# Substitutions in a nanobody designed against dihydroneopterin aldolase

The target was a bacterial dihydroneopterin aldolase, an enzyme of folate biosynthesis. The site was a mostly helical surface bordered by loops, and the binder was a nanobody (VHH) of 123 residues. All structures and binding changes described here were computed, not measured.

Target sequence: MSQKITTLIKDHEFETIIGMLDFERTTPQKVRMNASFCSSGFIDYVSVIEFIEKFYNERKFKSVEESLEATSKALKENFKDLISLNLEILKIEILKNATVGAKIESVY

Starting nanobody: EVQLVESGGGVVQPGRSLRLSCAASGFTFSSYIMHWVRQAPGKGLEWIGNILLGGITFYNPSLKSLVTISRDDSTNTLYLQMNSLRAEDTAIYYCARNPPRFFSTSPSQLDYWGKGTLVTVSS

Structure prediction before any mutation:
């Protein structure tokens, strides 16, 4: 039998400094995170959520794209059993009638 | 066997600085997130901070301005630098290891602990 379990994190919102605009460098904005991952051993999704929040707030990224690349790398470094990751970050406050952002797909 | 041995504690005057060390053995030190935790007399455990693989650190917000955590993977040593010490910083200071596959910013779920080193801040 061949089975694959993908762990899902949906619609997690948190505040972080992210973006290059002058107000973005000093004012936290709310982002929405969606993630999914596969791993060879158990990885606790609460740990992944907490890691991502703390990492974003430590790094204060200048772009969503930069944040996705750095976070994908840091997650693999700190969760060695990670096989694959989809990570999406959306700026949900910057436009009145749309959410915008980016997604990374990683296979390790 | 996993061992964590803290050192550098003692009596220090308020306003002074102190650096604690934690010597690790019995495991691949460079592969583990490491933590500092303290316990003041008559109080519960207080998480100080951690240091991740790759050197990223997270701190208890109430202590962030007073402490710096570092590691030297070549000597299997974890460090805690404490500055501007106050009487309320009197405590037993522990180093502890993060179990694999978990991430936390609190003392729950840490799998191995040192015996601690006493720091007394006294005028």
């Amino acid at each position: 039998m061949s089975q694959k379990i993908t762990t899902l994190i949906k619609d997690h919102e948190f505040e972080t400094i992210i973006g290059m605009l002058d107000f973005e460098r000093t004012t936290p904005q709310k982002v929405r995170m969606n993630a999914s991952f596969c791993s060879s051993g158990f990885i606790d999704y609460v740990s992944v959520i907490e890691f991502i929040e703390k990492f974003y707030n430590e790094r204060k990224f200048k772009s969503v794209e930069e944040s996705l690349e750095a976070t994908s790398k840091a997650l693999k470094e700190n969760f060695k059993d990670l096989i694959s990751l989809n990570l999406e970050i959306l700026k949900i406050e910057i436009l009145k009638n749309a959410t915008v952002g980016a997604k990374i797909e990683s296979v390790y | 066997e996993v061992q964590l041995v803290e050192s550098g504690g003692g009596v220090v005057q308020p306003g002074r600085s102190l650096r604690l060390s934690c010597a690790a053995s019995g495991f691949t030190f460079s592969s583990y997130i490491m933590h500092w935790v303290r316990q003041a007399p008559g109080k519960g455990l207080e998480w100080i901070g951690n240091i991740l693989l790759g050197g990223i650190t997270f701190y208890n917000p109430s202590l962030k301005s007073l402490v710096t955590i570092s590691r030297d993977d070549s000597t299997n040593t974890l460090y805690l630098q404490m500055n501007s010490l106050r009487a309320e910083d009197t405590a037993i200071y522990y180093c502890a290891r993060n179990p694999p596959r978990f991430f936390s910013t609190s003392p729950s779920q840490l799998d191995y602990w040192g015996k601690g080193t006493l720091v007394t801040v006294s005028s």

Residues are numbered sequentially along each chain, not by an antibody scheme. The target's helices presented the aromatic Phe51 and Phe55 among polar residues such as Ser47, Glu50, Lys54, Glu58, Arg59, Glu77 and Asn78, while its loops contributed Phe42, Asp44 and Phe79. The nanobody's CDR2 loop lay against the Phe51, Phe55 and Asn78 region, and its CDR3 reached across the target from Phe42 to Lys54.

Each step altered the best design so far, called the reference, and was compared with it.

## Step 1: L53V

Introducing L53V into CDR2 increased the binder's predicted affinity, and the variant became the reference. Leu53 had rested against the target's Asn78 and hydrogen-bonded to it through the backbone. Val53 kept both interactions and also met the target's Glu77, while the binder's Arg101 gained a backbone-to-backbone hydrogen bond with the target's Asp44. The shorter, branched side chain may have let the nanobody seat more comfortably.

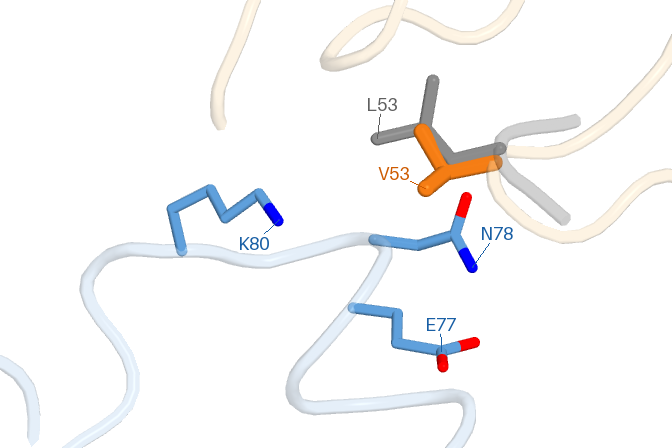
L53V is shown near Glu77, Asn78 and Lys80, with the old side chain gray, the new one orange and these target residues blue. The close-ups each come from a single predicted structure, whose polar contacts are dashed; some don't hold up in repeat predictions, and the text doesn't count them.

## Step 2: I56D and F102Y

Modeling suggested that, with I56D in CDR2 and F102Y in CDR3, the binder gained affinity, and both were carried forward. Asp56 preserved the isoleucine's contact with the target's Phe55 and added a salt bridge to its Arg59. Tyr102 lay against the target's Phe42 and Asp44, as the phenylalanine had. The new charge pair was a plausible contributor, but the effects of the two substitutions could not be separated.

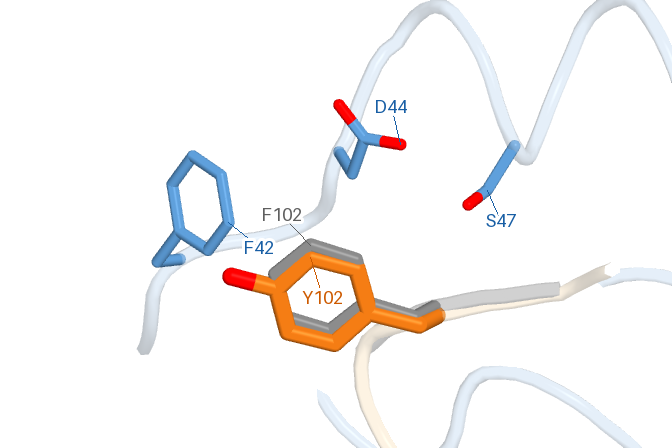
F102Y is shown with the target's Phe42, Asp44 and Ser47.

## Step 3: L52I

Placed in the reference, L52I in CDR2 seemed strongly unfavorable to predicted binding and was dropped. Leu52 had pressed against the target's Phe51, whereas the variant could not be placed reliably on the target. Isoleucine has the same volume as leucine but branches closer to the backbone, so this position probably depended on shape as well as hydrophobicity.

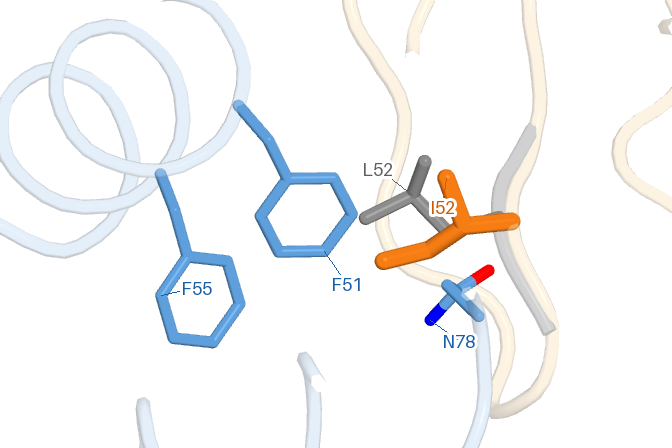
L52I is overlaid on the reference pose, near the target's Phe51, Phe55 and Asn78.

## Step 4: S31K

The binder with S31K in CDR1 was predicted to underperform the reference by a wide margin, so Ser31 stayed. The serine had only grazed the target's Lys80, and the variant yielded no dependable complex. A long, positive side chain beside a target lysine could have caused repulsion or crowding.

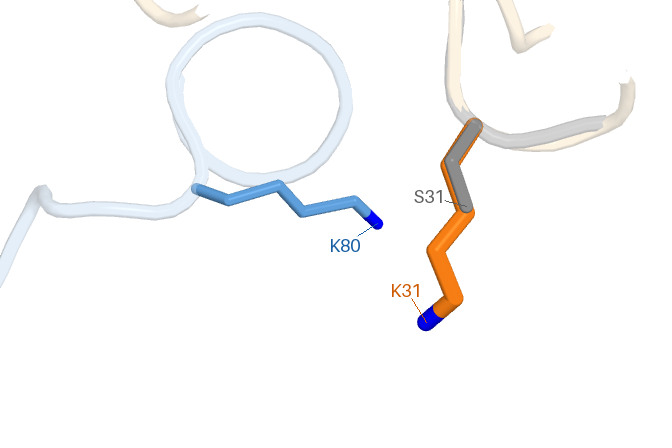
S31K is overlaid on the reference pose, near the target's Lys80.

## Step 5: D56Y

Following D56Y in CDR2, the binder was expected to hold the target less tightly, and Asp56 was retained. Tyr56 still touched the target's Phe55, and it both leaned on and hydrogen-bonded to the target's Arg59, but the salt bridge was gone. A complementary charge apparently served better beside this arginine than a larger, neutral ring.

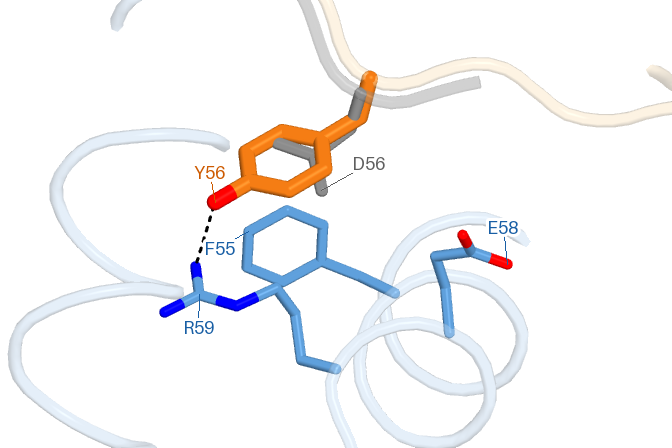
D56Y is shown with the target's Phe55, Glu58 and Arg59.

## Step 6: R101H and F103D

Introducing R101H and F103D into CDR3 sharply decreased predicted affinity, and neither was kept. Arg101 had engaged the target's Phe42 and Asp44 and formed a salt bridge with its Asp81. Phe103 had covered the target's Ser47, Glu50 and Phe51, with a backbone hydrogen bond to that serine.

The variant's placement was too uncertain to read new contacts. Aspartate would have removed an aromatic surface and brought negative charge near the target's Glu50, but either substitution could have contributed to the loss.

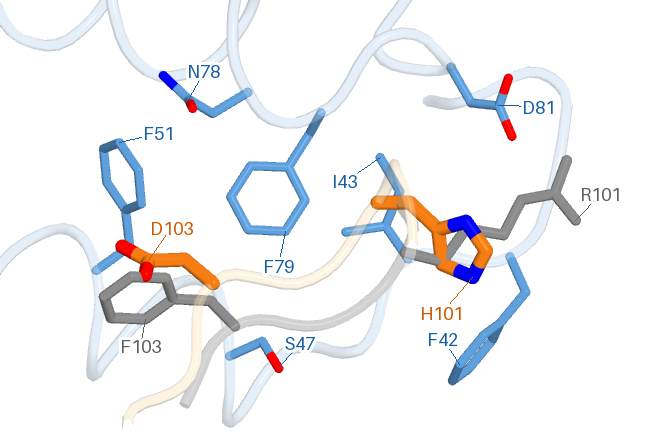
R101H and F103D are overlaid on the reference pose, with target residues including Phe42, Ser47, Phe51 and Asp81.

## Step 7: Y102I

Modeling suggested that, upon Y102I in CDR3, the binder lost affinity, so Tyr102 remained. Where the tyrosine had rested on the target's Phe42 and Asp44, isoleucine merely brushed its Ser47 and Phe79. The binder's Phe103 picked up the target's Lys54, but the binder's Arg101 lost its backbone bond to the target's Asp44. A flat ring probably fitted this target loop better and helped align the neighboring backbone.

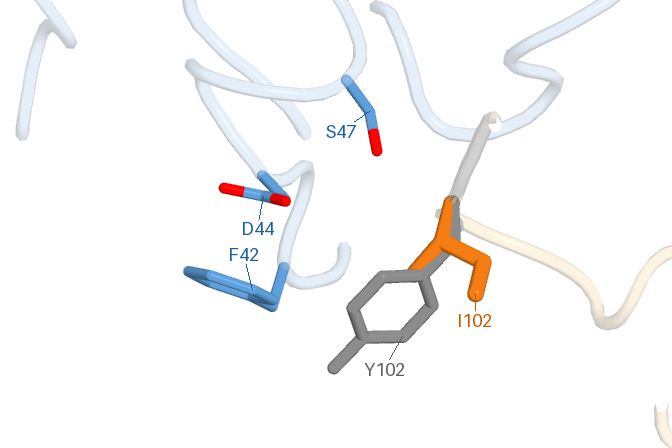
Y102I is shown with the target's Phe42, Asp44 and Ser47.

## Step 8: V53K

In the model, V53K in CDR2 appeared highly unfavorable to binding, and the reference stood. Val53 had nestled against the target's Glu77 and Asn78, but no trustworthy arrangement emerged with lysine. Although that glutamate offered an opposite charge, the target's Lys80 was also nearby. Together with valine's advantage over leucine, the result suggested a preference for a compact side chain.

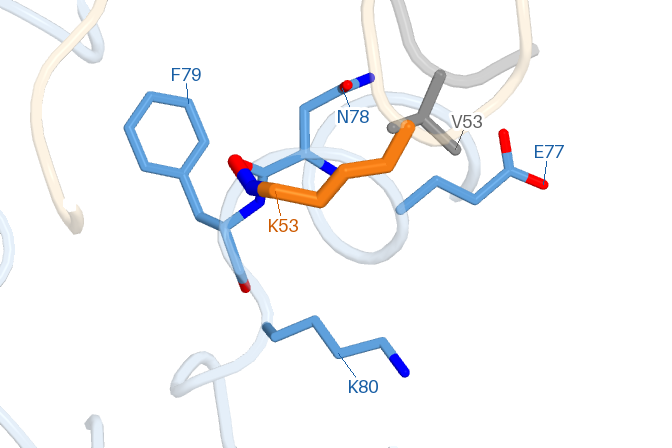
V53K is shown with the target's Glu77, Asn78, Phe79 and Lys80.

## Step 9: P100W

The binder with P100W in CDR3 fell far below the reference in computed affinity and was set aside. Pro100 had no consistent contact with the target, and the variant could not be positioned with confidence, so contacts did not explain the loss. Proline restricts the backbone and may have held CDR3 in a useful shape that the bulky tryptophan disturbed.

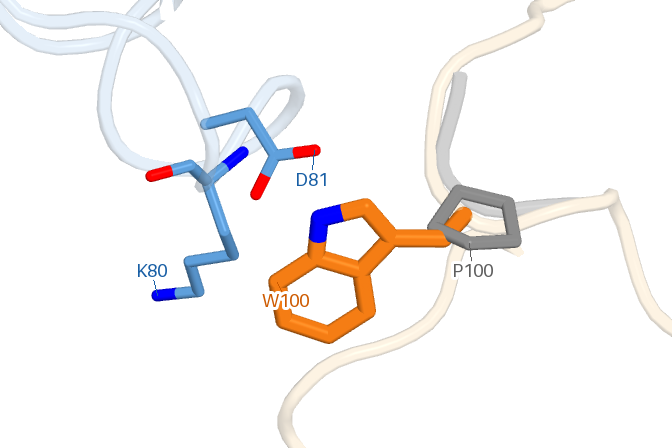
P100W is overlaid on the reference pose, near the target's Lys80 and Asp81.

## Step 10: R101G

Following R101G in CDR3, the nanobody was predicted to bind more tightly, and it became the reference. Glycine gave up the arginine's salt bridge to the target's Asp81, along with its packing and hydrogen bond at the target's Phe42. Only the backbone bond to the target's Asp44 remained. Elsewhere, the binder's Phe103 gained contact with the target's Lys54, and the binder's Thr105 lost it.

These contacts did not readily explain the gain. Glycine's flexibility may have let the loop settle, or the arginine's interactions may not have repaid the cost of immobilizing a long, charged side chain.

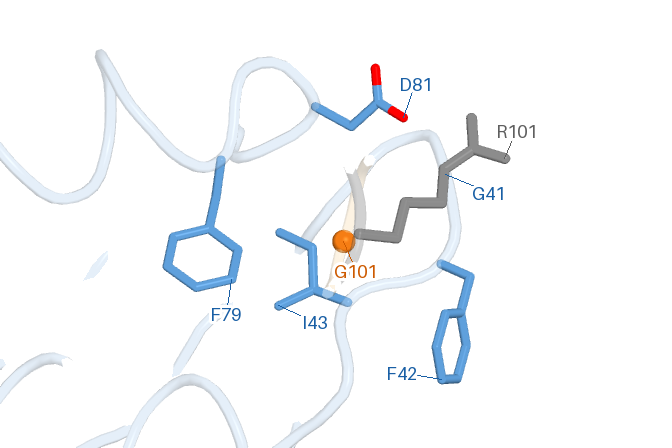
R101G is shown with the target's Gly41, Phe42, Ile43, Phe79 and Asp81.

## Step 11: I33R

Introducing I33R into CDR1 greatly decreased modeled affinity, so Ile33 was kept. The isoleucine had sat against the target's Asn78. Arginine maintained that contact, hydrogen-bonded to the same residue's backbone and reached the target's Phe79. The added contacts thus gave no account of the loss. One possible cost was partly burying a charge without an acidic partner.

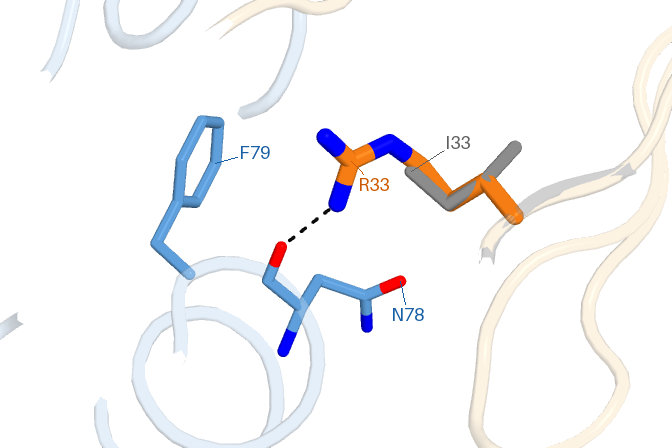
I33R is shown with the target's Asn78 and Phe79.

## Step 12: T105Q

Modeling suggested that, upon T105Q in CDR3, the binder retained about the same affinity, and the reference was unchanged. Thr105 had hydrogen-bonded to the target's Glu50, whereas Gln105 lay against its Lys54. The binder's Phe58 also lost contact with the target's Phe55. These gains and losses seemed roughly to cancel.

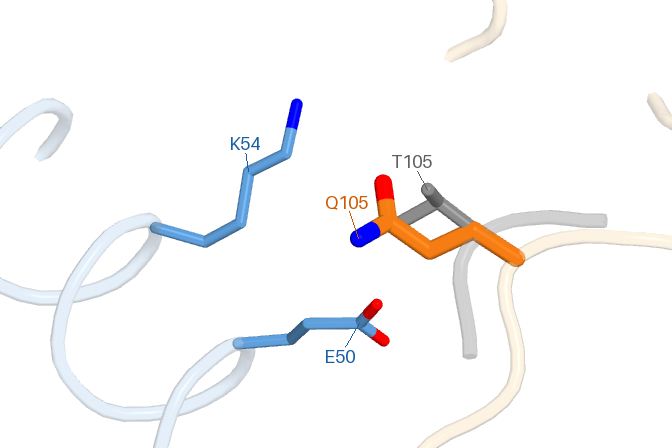
T105Q is shown with the target's Glu50 and Lys54.

## Step 13: F58L

Placed in the reference, F58L in CDR2 seemed very unfavorable to computed binding and was discarded. Phe58 had spanned the target's Lys54, Phe55 and Glu58, and with leucine the model found no convincing binding mode. Though still hydrophobic, leucine probably could not replace the broad face that the ring laid along the helix.

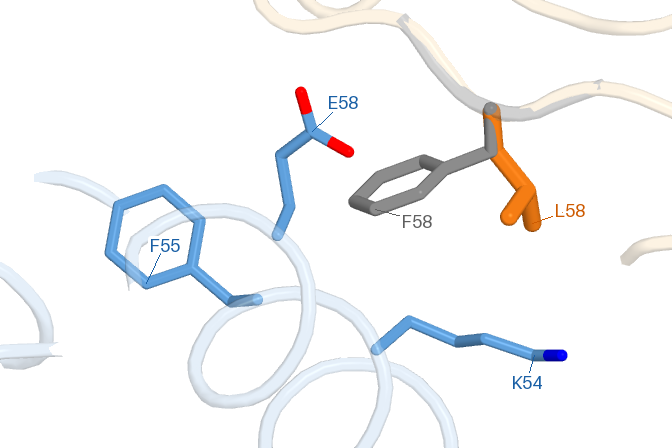
F58L is overlaid on the reference pose, near the target's Lys54, Phe55 and Glu58.

## Step 14: P100F

The binder with P100F in CDR3 was predicted to underperform the reference, and Pro100 stayed. Unlike proline, phenylalanine packed against the target's Lys80, but the binder's Asp56 lost contact with the target's Phe55. Both aromatic replacements had now fared worse than proline, consistent with a role for it in shaping the loop.

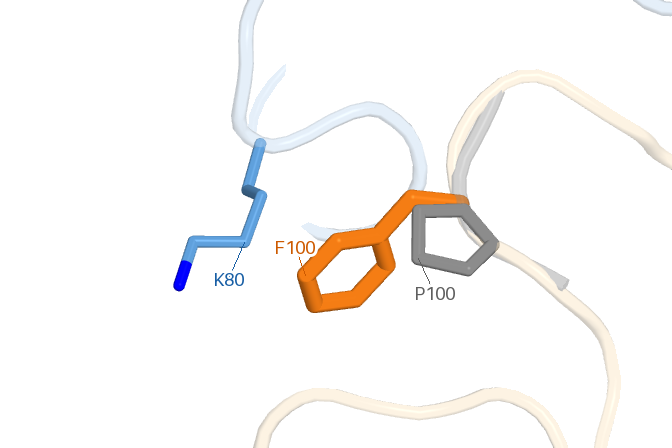
P100F is shown with the target's Lys80.

## Step 15: I33V and S104R

Following I33V in CDR1 and S104R in CDR3, the nanobody was expected to bind far less tightly, and neither was adopted. Ile33 had contacted the target's Asn78, while Ser104 had only skimmed its Glu50. No reliable complex emerged for the variant. Valine may have loosened the packing, or arginine may have crowded the target's Lys54, but neither substitution was tested alone.

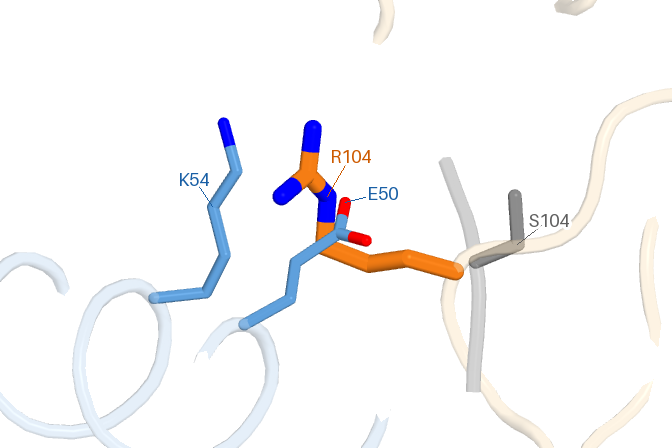
S104R is overlaid on the reference pose, near the target's Glu50 and Lys54.

## Step 16: T57K

Introducing T57K into CDR2 left predicted affinity essentially unchanged, and Thr57 was retained. Both threonine and lysine made only glancing contact with the target's Glu58. The side chain probably faced solvent, where extra length and charge mattered little.

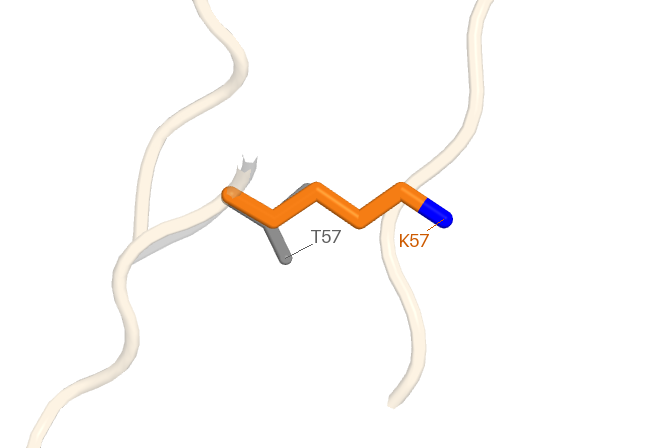
T57K is shown with no target residue close enough to be drawn.

## The best design

The reference from step 10 finished best, carrying L53V, I56D, R101G and F102Y. Its predicted binding was far better than that of the starting nanobody, and its interface was modeled with confidence.

Final nanobody: EVQLVESGGGVVQPGRSLRLSCAASGFTFSSYIMHWVRQAPGKGLEWIGNILVGGDTFYNPSLKSLVTISRDDSTNTLYLQMNSLRAEDTAIYYCARNPPGYFSTSPSQLDYWGKGTLVTVSS

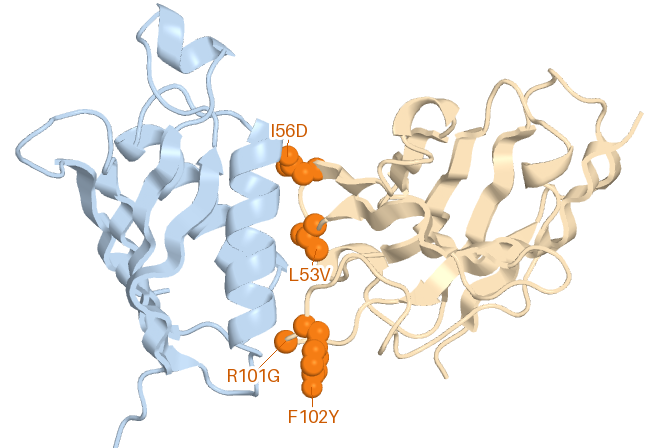
The final complex is shown with the target pale blue, the binder pale orange and the side chains that differ from the start as orange spheres.

## What this target wants from a binder

The predictions favored aromatic rings at the heart of the interface: the binder's Phe58 on the target's Lys54, Phe55 and Glu58, the binder's Phe103 across the target's Ser47, Glu50, Phe51 and Lys54, and the binder's Tyr102 against the target's Phe42 and Asp44. Around the target's Asn78, they favored the binder's aliphatic Ile33, Leu52 and compact Val53. An aspartate at binder position 56 complemented the target's Arg59.

In CDR3, the model preferred Pro100 followed by Gly101, whose backbone hydrogen-bonded to the target's Asp44. Binder positions 57 and 105 each tolerated the one polar alternative tried.

The predictions argued against long, positive side chains at binder positions 31, 33 and 53, aliphatic replacements for the rings at 58 and 102, isoleucine at 52 and aromatic residues at 100. Overall, they appeared to favor matching shape and charge over simply adding contacts.